Substitutions in a minibinder against a Campylobacter concisus carrier domain

The most distinctive residue of this site is the serine of an Asp-Ser-Leu motif, the position where carrier proteins typically attach their phosphopantetheine arm. It belongs to a carrier domain-containing protein from Campylobacter concisus, and the binder is a helical minibinder of 92 residues. The structures here are computed, so every effect on binding is a prediction and none is a measurement.

Target sequence: MNEAKKLLTEISKGDISENEQNLLTGGIIDSLDVMELVELISKKFGEINASDINSSDFESISAINSLINRIKAKND

Starting binder: SEKEEIKKAADKMKGAESPEEVLKVSALLIPLVKALITDEKKREKLLKVVEREGKNAVVLIERYKKKGKPPSKALEFMVQLEQQLIEKILDQ

Modelled complex:
């Protein structure tokens, strides 16, 4: 299940290529979008702290999925 | 180093509670980038990030006030991300 694509669609950013590697650096999403994603991840998958994330986690759909999986595992 | 000075100046944004305080930090940060970063391409990229993130910090504060939530924790995340982008741009 591609949870990152679902969350990106919820914030109106669903038309992002799976091959894109510079979402944040390239300006396709910005820090406000990241904050919305963090809020959604926190609500759906578990508490997220500043120490759990870094900017590289938001550069691709794959990276966001990896973050979600880490949060799920932390909260098992 | 110029990287550490720019990151330290950006760090002041974490304490902002109003759009006016955000603008005061931006007013310090923009000239600092212009004075310290000599590489034209890196300077231009960094100025775009700094300007964008300053505007986004104002929006963040306003959104959190409407929700009745303090913006300080979210602002800390935003500044942390900005500092990492600054480092990435300067370390190319």
């Amino acid at each position: 299940m591609n949870e990152a694509k679902k969350l990106l669609t919820e914030i109106s950013k669903g038309d992002i290529s799976e091959n894109e590697q510079n979402l944040l650096t390239g300006g396709i999403i910005d820090s406000l979008d990241v904050m919305e994603l963090v809020e959604l991840i926190s609500k759906k998958f578990g508490e997220i702290n500043a120490s759990d994330i870094n900017s590289s986690d938001f550069e691709s759909i794959s990276a966001i999925n990896s973050l979600i999986n880490r949060i799920k595992a932390k909260n098992d | 180093s110029e990287k550490e000075e720019i990151k330290k100046a950006a760090d002041k944004m974490k304490g902002a509670e109003s759009p006016e305080e955000v603008l005061k930090v931006s007013a310090l940060l923009i000239p600092l980038v212009k004075a310290l970063i000599t590489d034209e391409k890196k300077r231009e990229k960094l100025l775009k990030v700094v300007e964008r993130e300053g505007k986004n910090a104002v929006v963040l504060i306003e959104r959190y006030k409407k929700k009745g939530k303090p913006p300080s924790k979210a602002l800390e995340f935003m500044v942390q991300l900005e500092q990492q982008l600054i480092e990435k741009i300067l370390d190319q």

The motif serine is target Ser31. At the start, binder helix 3 covers it and its neighbors Asp30 and Leu32, and reaches the acidic Glu36 and Glu39. Binder helix 4 lies across a hydrophobic surface that includes target Leu24, Val34, Met35, Val38 and Ile53, and passes Asn54 and Ser55. Each mutant is compared with the parent sequence, meaning the best design up to that point.

Introducing Met78 to His into binder helix 4 leaves its predicted affinity about the same. The methionine rests against target Ser31, and the imidazole hydrogen-bonds to it instead, while binder Leu60 picks up target Met35. A polar partner suits a serine, but brings no clear advantage here, so the parent sequence stays.

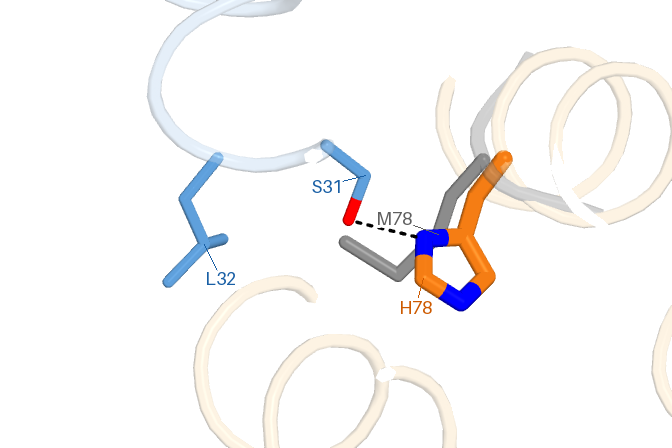
Met78 to His near target Ser31 and Leu32, with the old side chain gray, the new one orange and target residues blue. Each close-up shows one of several predicted models, with close polar atoms joined by dashes; the text counts only contacts that most of the models share.

When you put Gln84 to Ser into helix 4, predicted affinity rises sharply. Serine keeps the glutamine's contacts, touching target Asn54 and hydrogen-bonding to both the side chain and backbone of Ser55. Binder Phe77 now reaches target Ile48, and binder Gln80 meets Ala50 and Ile53, though binder Asn56 loses its bond to Asp30. The shorter side chain probably lets the helix settle closer while making the same bonds. This mutant becomes the parent sequence.

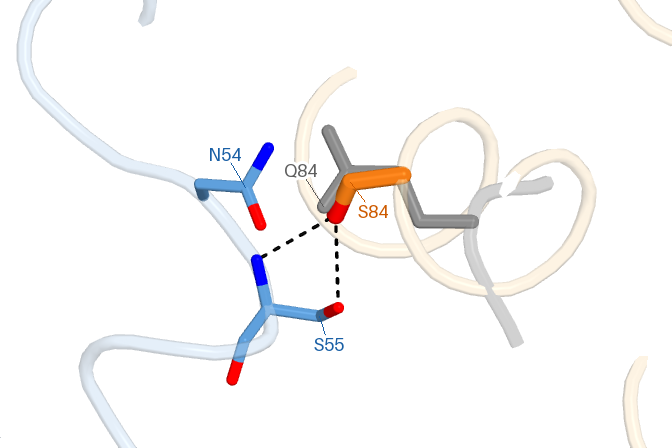
Gln84 to Ser beside target Asn54 and Ser55.

The Phe77 to Val mutant, by prediction, has far lower affinity than the parent sequence. The ring lies against target Met35, Val38, Ile48, Asn49, Ala50 and Ile53, whereas valine falls short of Val38, Ile48 and Asn49. Binder Gln80 also leaves Ile53, and Ser84 loses its bond to the target Ser55 backbone. This hollow seems to need bulk as well as hydrophobicity, and phenylalanine stays.

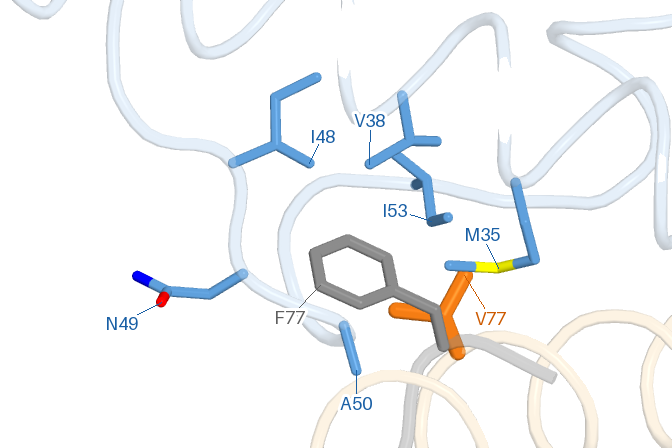
Phe77 to Val among target Met35, Val38, Ile48, Asn49, Ala50 and Ile53.

Next is Met78 to His, this time alongside Ser84. Predicted verdict: a gain. In this parent sequence the methionine contacts target Met35, while the histidine only grazes Ser31, so the contacts do not explain the improvement. His78 is carried forward, a reminder that one substitution can fare differently in different backgrounds.

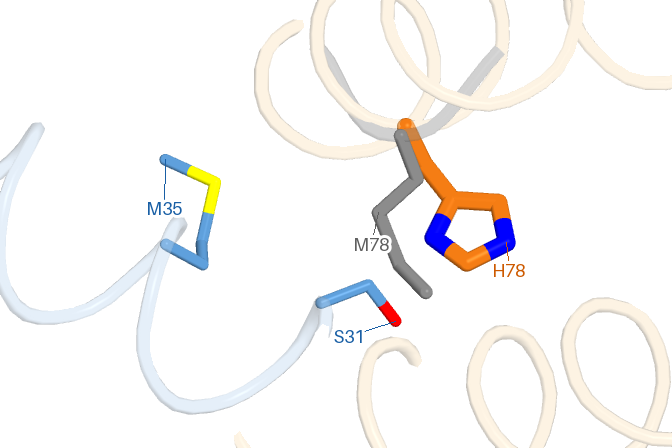
Met78 to His with target Ser31 and Met35.

With Glu76 to Trp in helix 4, binding is expected to decrease greatly. Both side chains merely brush target Ala50, so the large indole finds little to bury itself against. Binder Arg52 gains a bond to the target Leu24 backbone, but Gln80 loses its hold on target Ile53 and Ser84 drops a bond to Ser55. The added bulk may unseat the helix, and it is not kept.

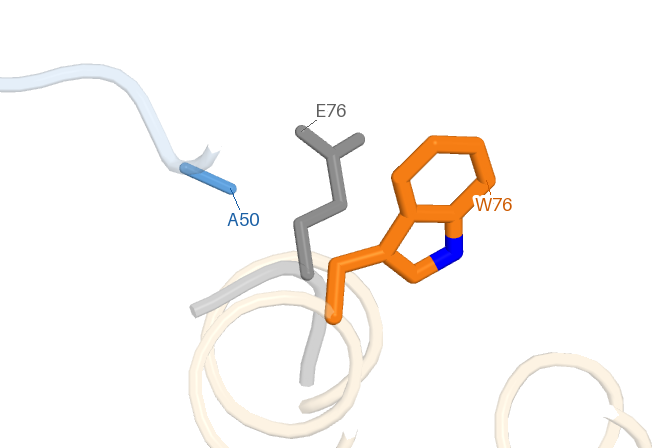
Glu76 to Trp near target Ala50.

According to the structural model, Tyr64 to Leu in helix 3 leaves binding roughly unaffected. The tyrosine hydrogen-bonds to target Glu39, while leucine has no stable contact. Binder Lys67 loses its salt bridge to Glu39 and Leu60 leaves target Leu32, but binder Arg52 and Glu53 gain contacts with target Leu24, Asp30 and Ser31. The tyrosine's bond looks dispensable, although the parent sequence is unchanged.

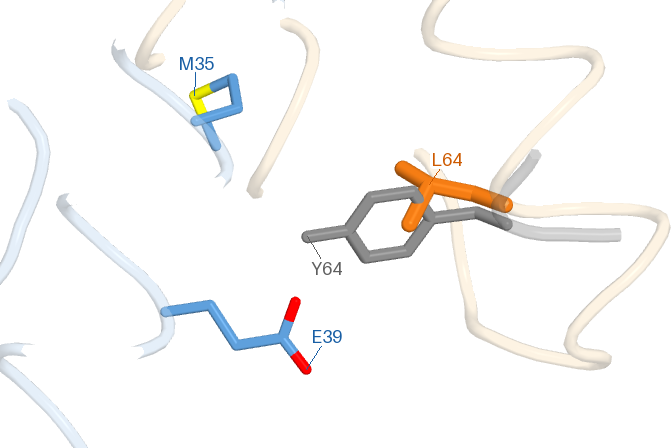
Tyr64 to Leu with target Met35 and Glu39.

Introducing Ser84 to Asn lowers the binder's predicted affinity by a large margin. Asparagine still touches target Asn54 and Ser55 and bonds to the Ser55 backbone, but loses the other Ser55 hydrogen bond. Binder Gln80 also comes away from target Ile53. As with the original glutamine, an amide seems too large for a close fit, so serine stays.

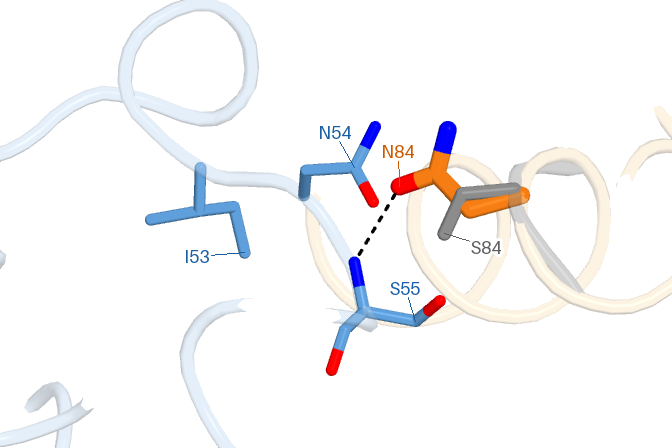
Ser84 to Asn beside target Ile53, Asn54 and Ser55.

When you put Glu53 to Gln into helix 3, modeled affinity falls. The glutamate hydrogen-bonds to target Ser31, and glutamine makes no lasting contact. Binder His78 gains a bond to Ser31, apparently without making up the difference. The two side chains are nearly the same size, which suggests that the charged carboxylate is the better acceptor here. Glu53 is retained.

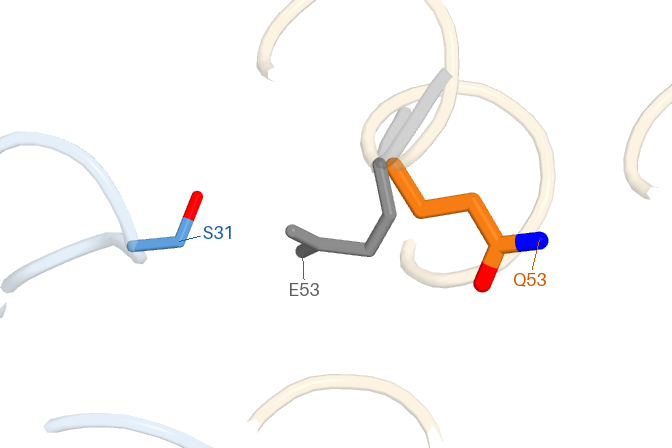
Glu53 to Gln at target Ser31.

The Leu81 to Lys mutant comes out far below the parent sequence in predicted affinity. Leucine sits in the middle of the helix 4 face, against target Leu24, Ser31, Val34 and Ser55. With lysine the complex cannot be placed reliably, so there are no new contacts to read. Burying a charge against those hydrophobic residues is the likely cost, and leucine stays.

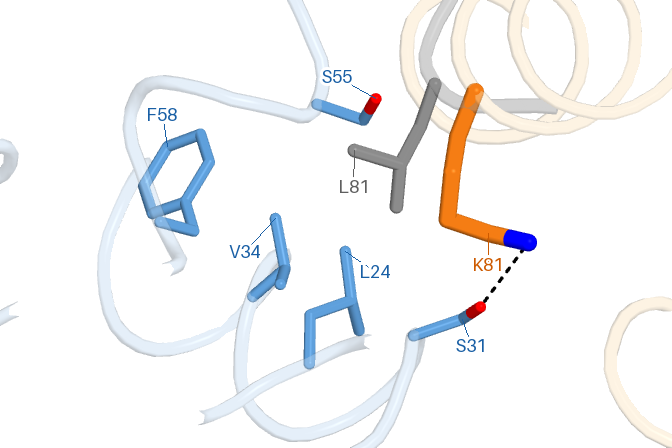
Leu81 to Lys among target Leu24, Ser31, Val34, Ser55 and Phe58.

Now take Ser84 to Arg. Predicted verdict: a large loss. Serine fits against target Asn54 and bonds to Ser55, whereas the arginine mutant has no trustworthy binding arrangement. A long, charged side chain probably has no room where the two proteins come so close, and it is discarded.

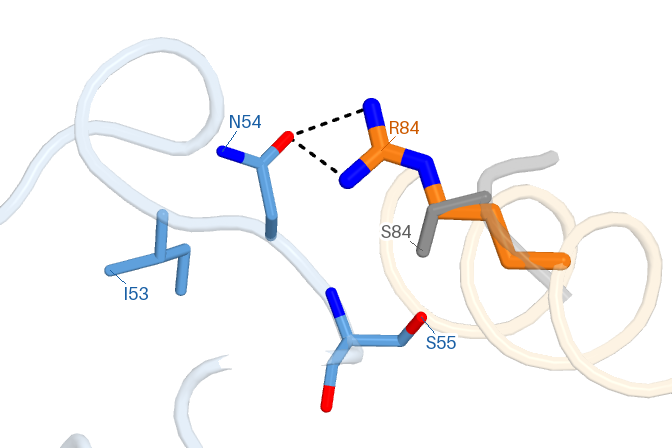
Ser84 to Arg with target Ile53, Asn54 and Ser55.

Once Tyr64 to Asp is in place, binding is expected to drop steeply. The hydrogen bond to target Glu39 goes, aspartate finds no steady partner, and the only addition is binder Glu76 touching target Ala50. Leucine gives up the same bond without a clear penalty, so the likelier problem is a negative charge near Glu39, perhaps along with aspartate's poor fit in a helix. Tyrosine stays.

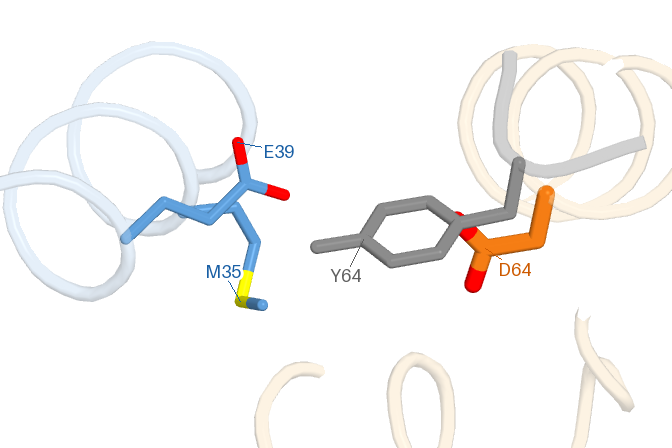
Tyr64 to Asp with target Met35 and Glu39.

According to the structural model, Ser84 to Lys greatly decreases binding. The serine's bonds to target Ser55 give way to a complex too uncertain to interpret, as with arginine. Lysine is slimmer, but its length and charge still seem wrong for this tight spot, so the parent sequence stands.

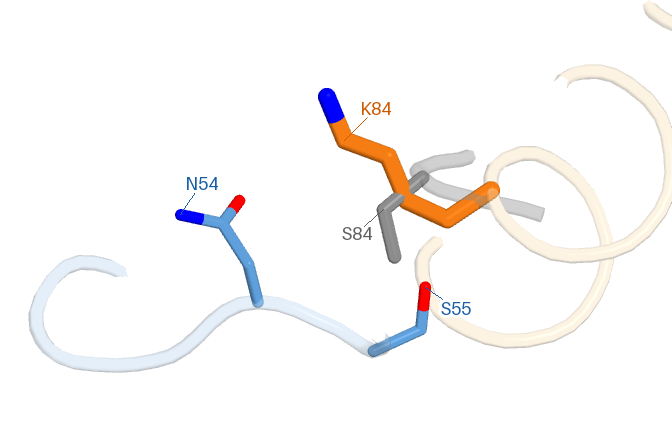
Lys in place of Ser84 beside target Asn54 and Ser55.

Introducing Lys88 to Asn into helix 4 keeps predicted affinity about level. Lysine hydrogen-bonds to target Thr25 and forms a salt bridge with Glu59, while the shorter asparagine bonds to Asn54 and Ser55. Binder Ser84 loses a bond to Ser55, and binder Arg52 and Glu53 add contacts with target Leu24, Asp30 and Ser31. One set of polar contacts appears to replace another, and Lys88 remains.

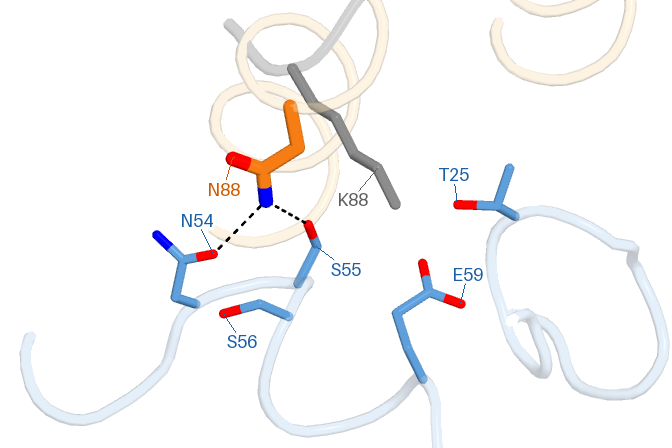
Lys88 to Asn with target Thr25, Asn54, Ser55, Ser56 and Glu59.

When you put Ser84 to Pro into the binder, predicted affinity falls. Proline touches target Asn54 but makes neither bond to Ser55. Binder Tyr64, Gln80 and Leu85 lose contacts with target Glu39, Ile53 and Ser55 respectively, although Arg52 and Glu53 gain some at target Asp30 and Ser31. Proline is compact, but it has no hydroxyl and tends to kink helices, so small size alone seems insufficient. Serine stays.

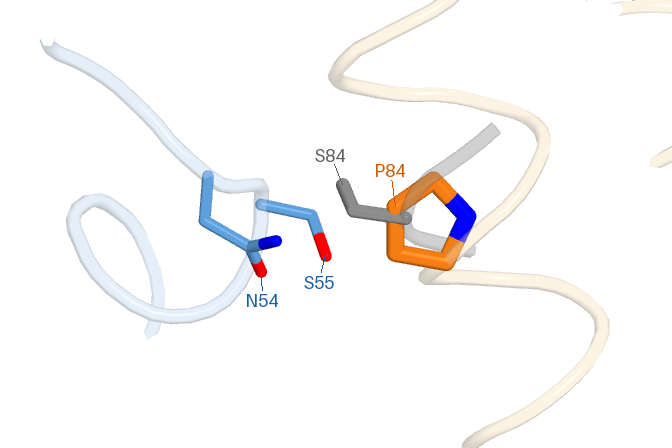
Ser84 to Pro next to target Asn54 and Ser55.

The Glu17 to Lys mutant has higher predicted affinity than the parent sequence. This binder loop position has no steady target contact with either residue. Elsewhere, binder Arg52 engages the target Leu24 backbone and Asp30, and Glu53 bonds to the Ser31 backbone, while binder Lys67 loses its bridge to Glu39. Similar shifts appear in neutral mutants, so they hardly explain the gain. A more positive binder may simply suit this acidic target. Lys17 joins the parent sequence.

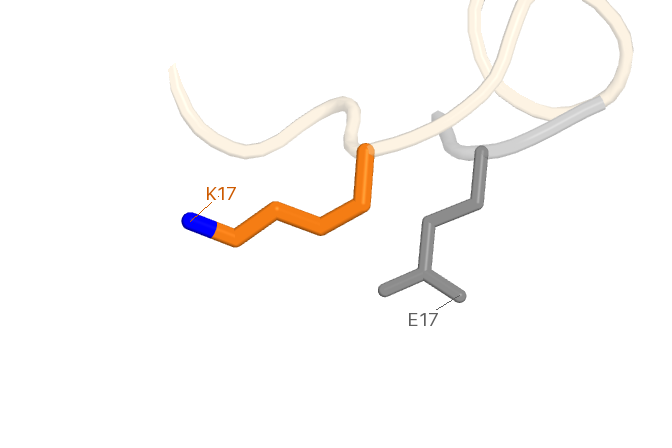
Glu17 to Lys, with the old binder laid onto the new pose and no target residue near enough to draw.

Next comes Leu85 to Phe in helix 4. Predicted verdict: a loss. Both residues lie against target Leu24, Thr25 and Ser55 and keep a backbone bond to Ser55, so the ring reaches nothing new. Binder Ser84 gains contact with Asn54, but Arg52 and Glu53 loosen from target Asp30 and Ser31. The larger side chain may tilt the binder, and leucine is kept.

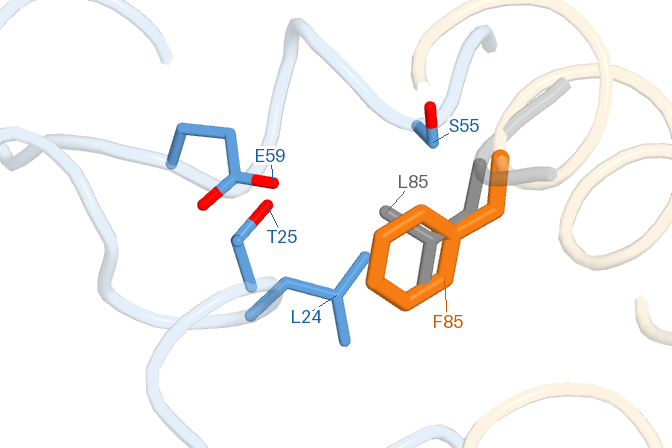
Leu85 to Phe with target Leu24, Thr25, Ser55 and Glu59.

With Glu82 to Leu in helix 4, binding is expected to decrease. Neither residue holds a target contact. Binder Lys67, Leu81 and Ser84 gain contacts with target Glu39, Ile53 and Asn54 respectively, while Arg52 and Glu53 lose theirs with Leu24, Asp30 and the Ser31 backbone. The effect is presumably indirect, and it shows that removing a negative charge does not always help. Glu82 stays.

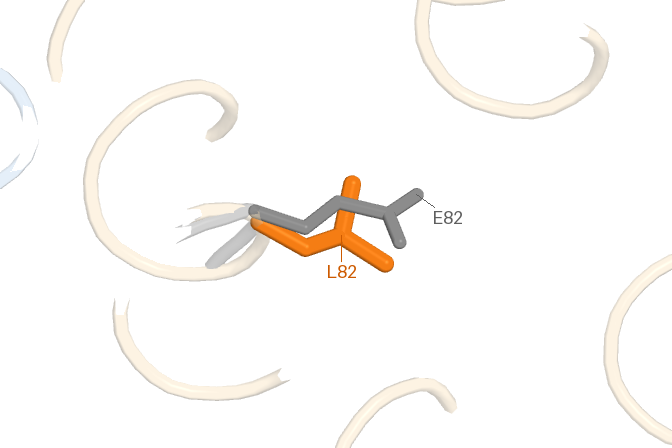
Glu82 to Leu, with no target residue close enough to show.

According to the structural model, Leu46 to Val in helix 3 decreases binding. This position also lacks a steady target contact before and after. The same Arg52 and Glu53 contacts go, while binder Lys67, Ala74 and Ser84 pick up target Glu39, Met35 and Asn54. Valine is smaller and less favorable in helices, so it may weaken the binder's own packing. It is not adopted.

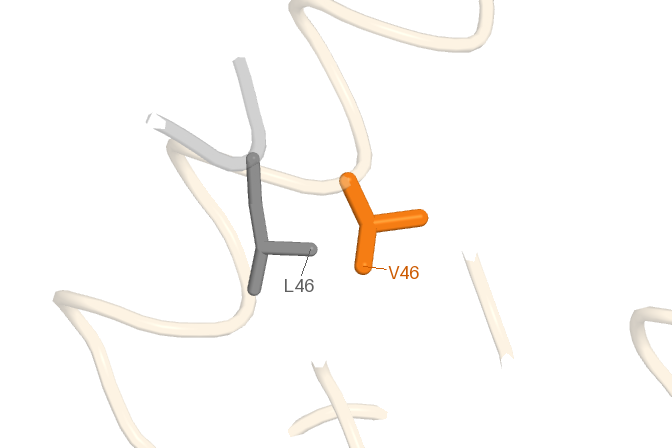
Leu46 to Val, with no target residue within drawing range.

Introducing Glu53 to Arg lowers predicted affinity drastically. Glutamate bonds to both the side chain and backbone of target Ser31, and arginine holds no contact. Binder Arg52, Gln80 and Lys88 also lose contacts with target Leu24, Ile53 and Thr25, despite gains by Tyr64 and Lys67 at Glu39. Arginine is a hydrogen-bond donor, and together with the glutamine result this points to a need for a strong acceptor. Glutamate stays.

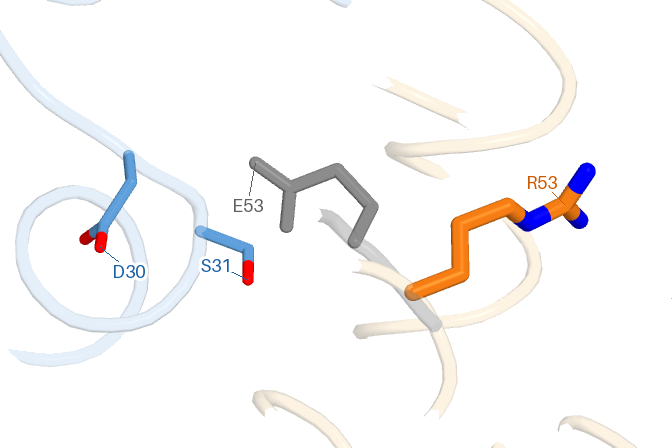
Glu53 to Arg near target Asp30 and Ser31.

The best design overall carries Gln84 to Ser, Met78 to His and Glu17 to Lys. It is predicted to bind far better than the starting binder, and its modeled interface is a confident one.

Final binder: SEKEEIKKAADKMKGAKSPEEVLKVSALLIPLVKALITDEKKREKLLKVVEREGKNAVVLIERYKKKGKPPSKALEFHVQLEQSLIEKILDQ

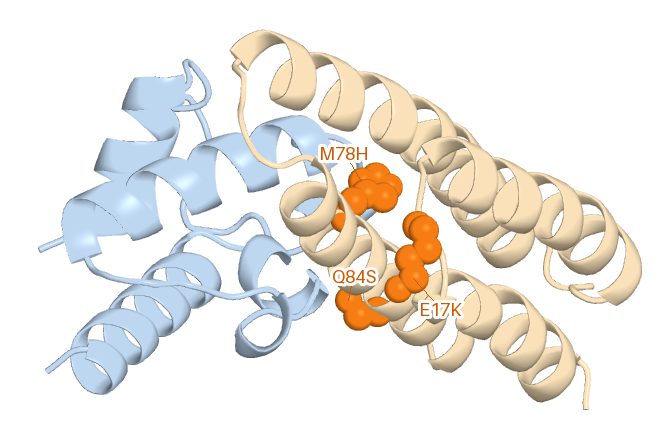
The final complex, with the target pale blue, the binder pale orange and the side chains that differ from the start as orange spheres.

The predictions favor a hydrophobic center on binder helix 4: a large aromatic at 77 for the hollow around target Met35, Val38, Ile48 and Ile53, and leucines at 81 and 85 against the surface around Leu24. At 84 they favor serine, small enough to sit close and able to hydrogen-bond to target Ser55. Target Ser31 is best served by a carboxylate at binder 53 and, once Ser84 is present, a histidine at 78. Binder Asn56, Val59, Leu60 and Arg63 cover target Leu32, though no mutant tests them.

The edges look more forgiving, accepting leucine at binder 64 and asparagine at 88, and lysine is favored at the distant position 17. The things to avoid are a charge at 81, a small side chain at 77, anything larger than serine at 84, extra bulk at 76 or 85, an acid facing target Glu39, and loss of the acid at 53. Binder Leu46 and Glu82 are also best left alone, since changing either lowers predicted binding even without a direct contact.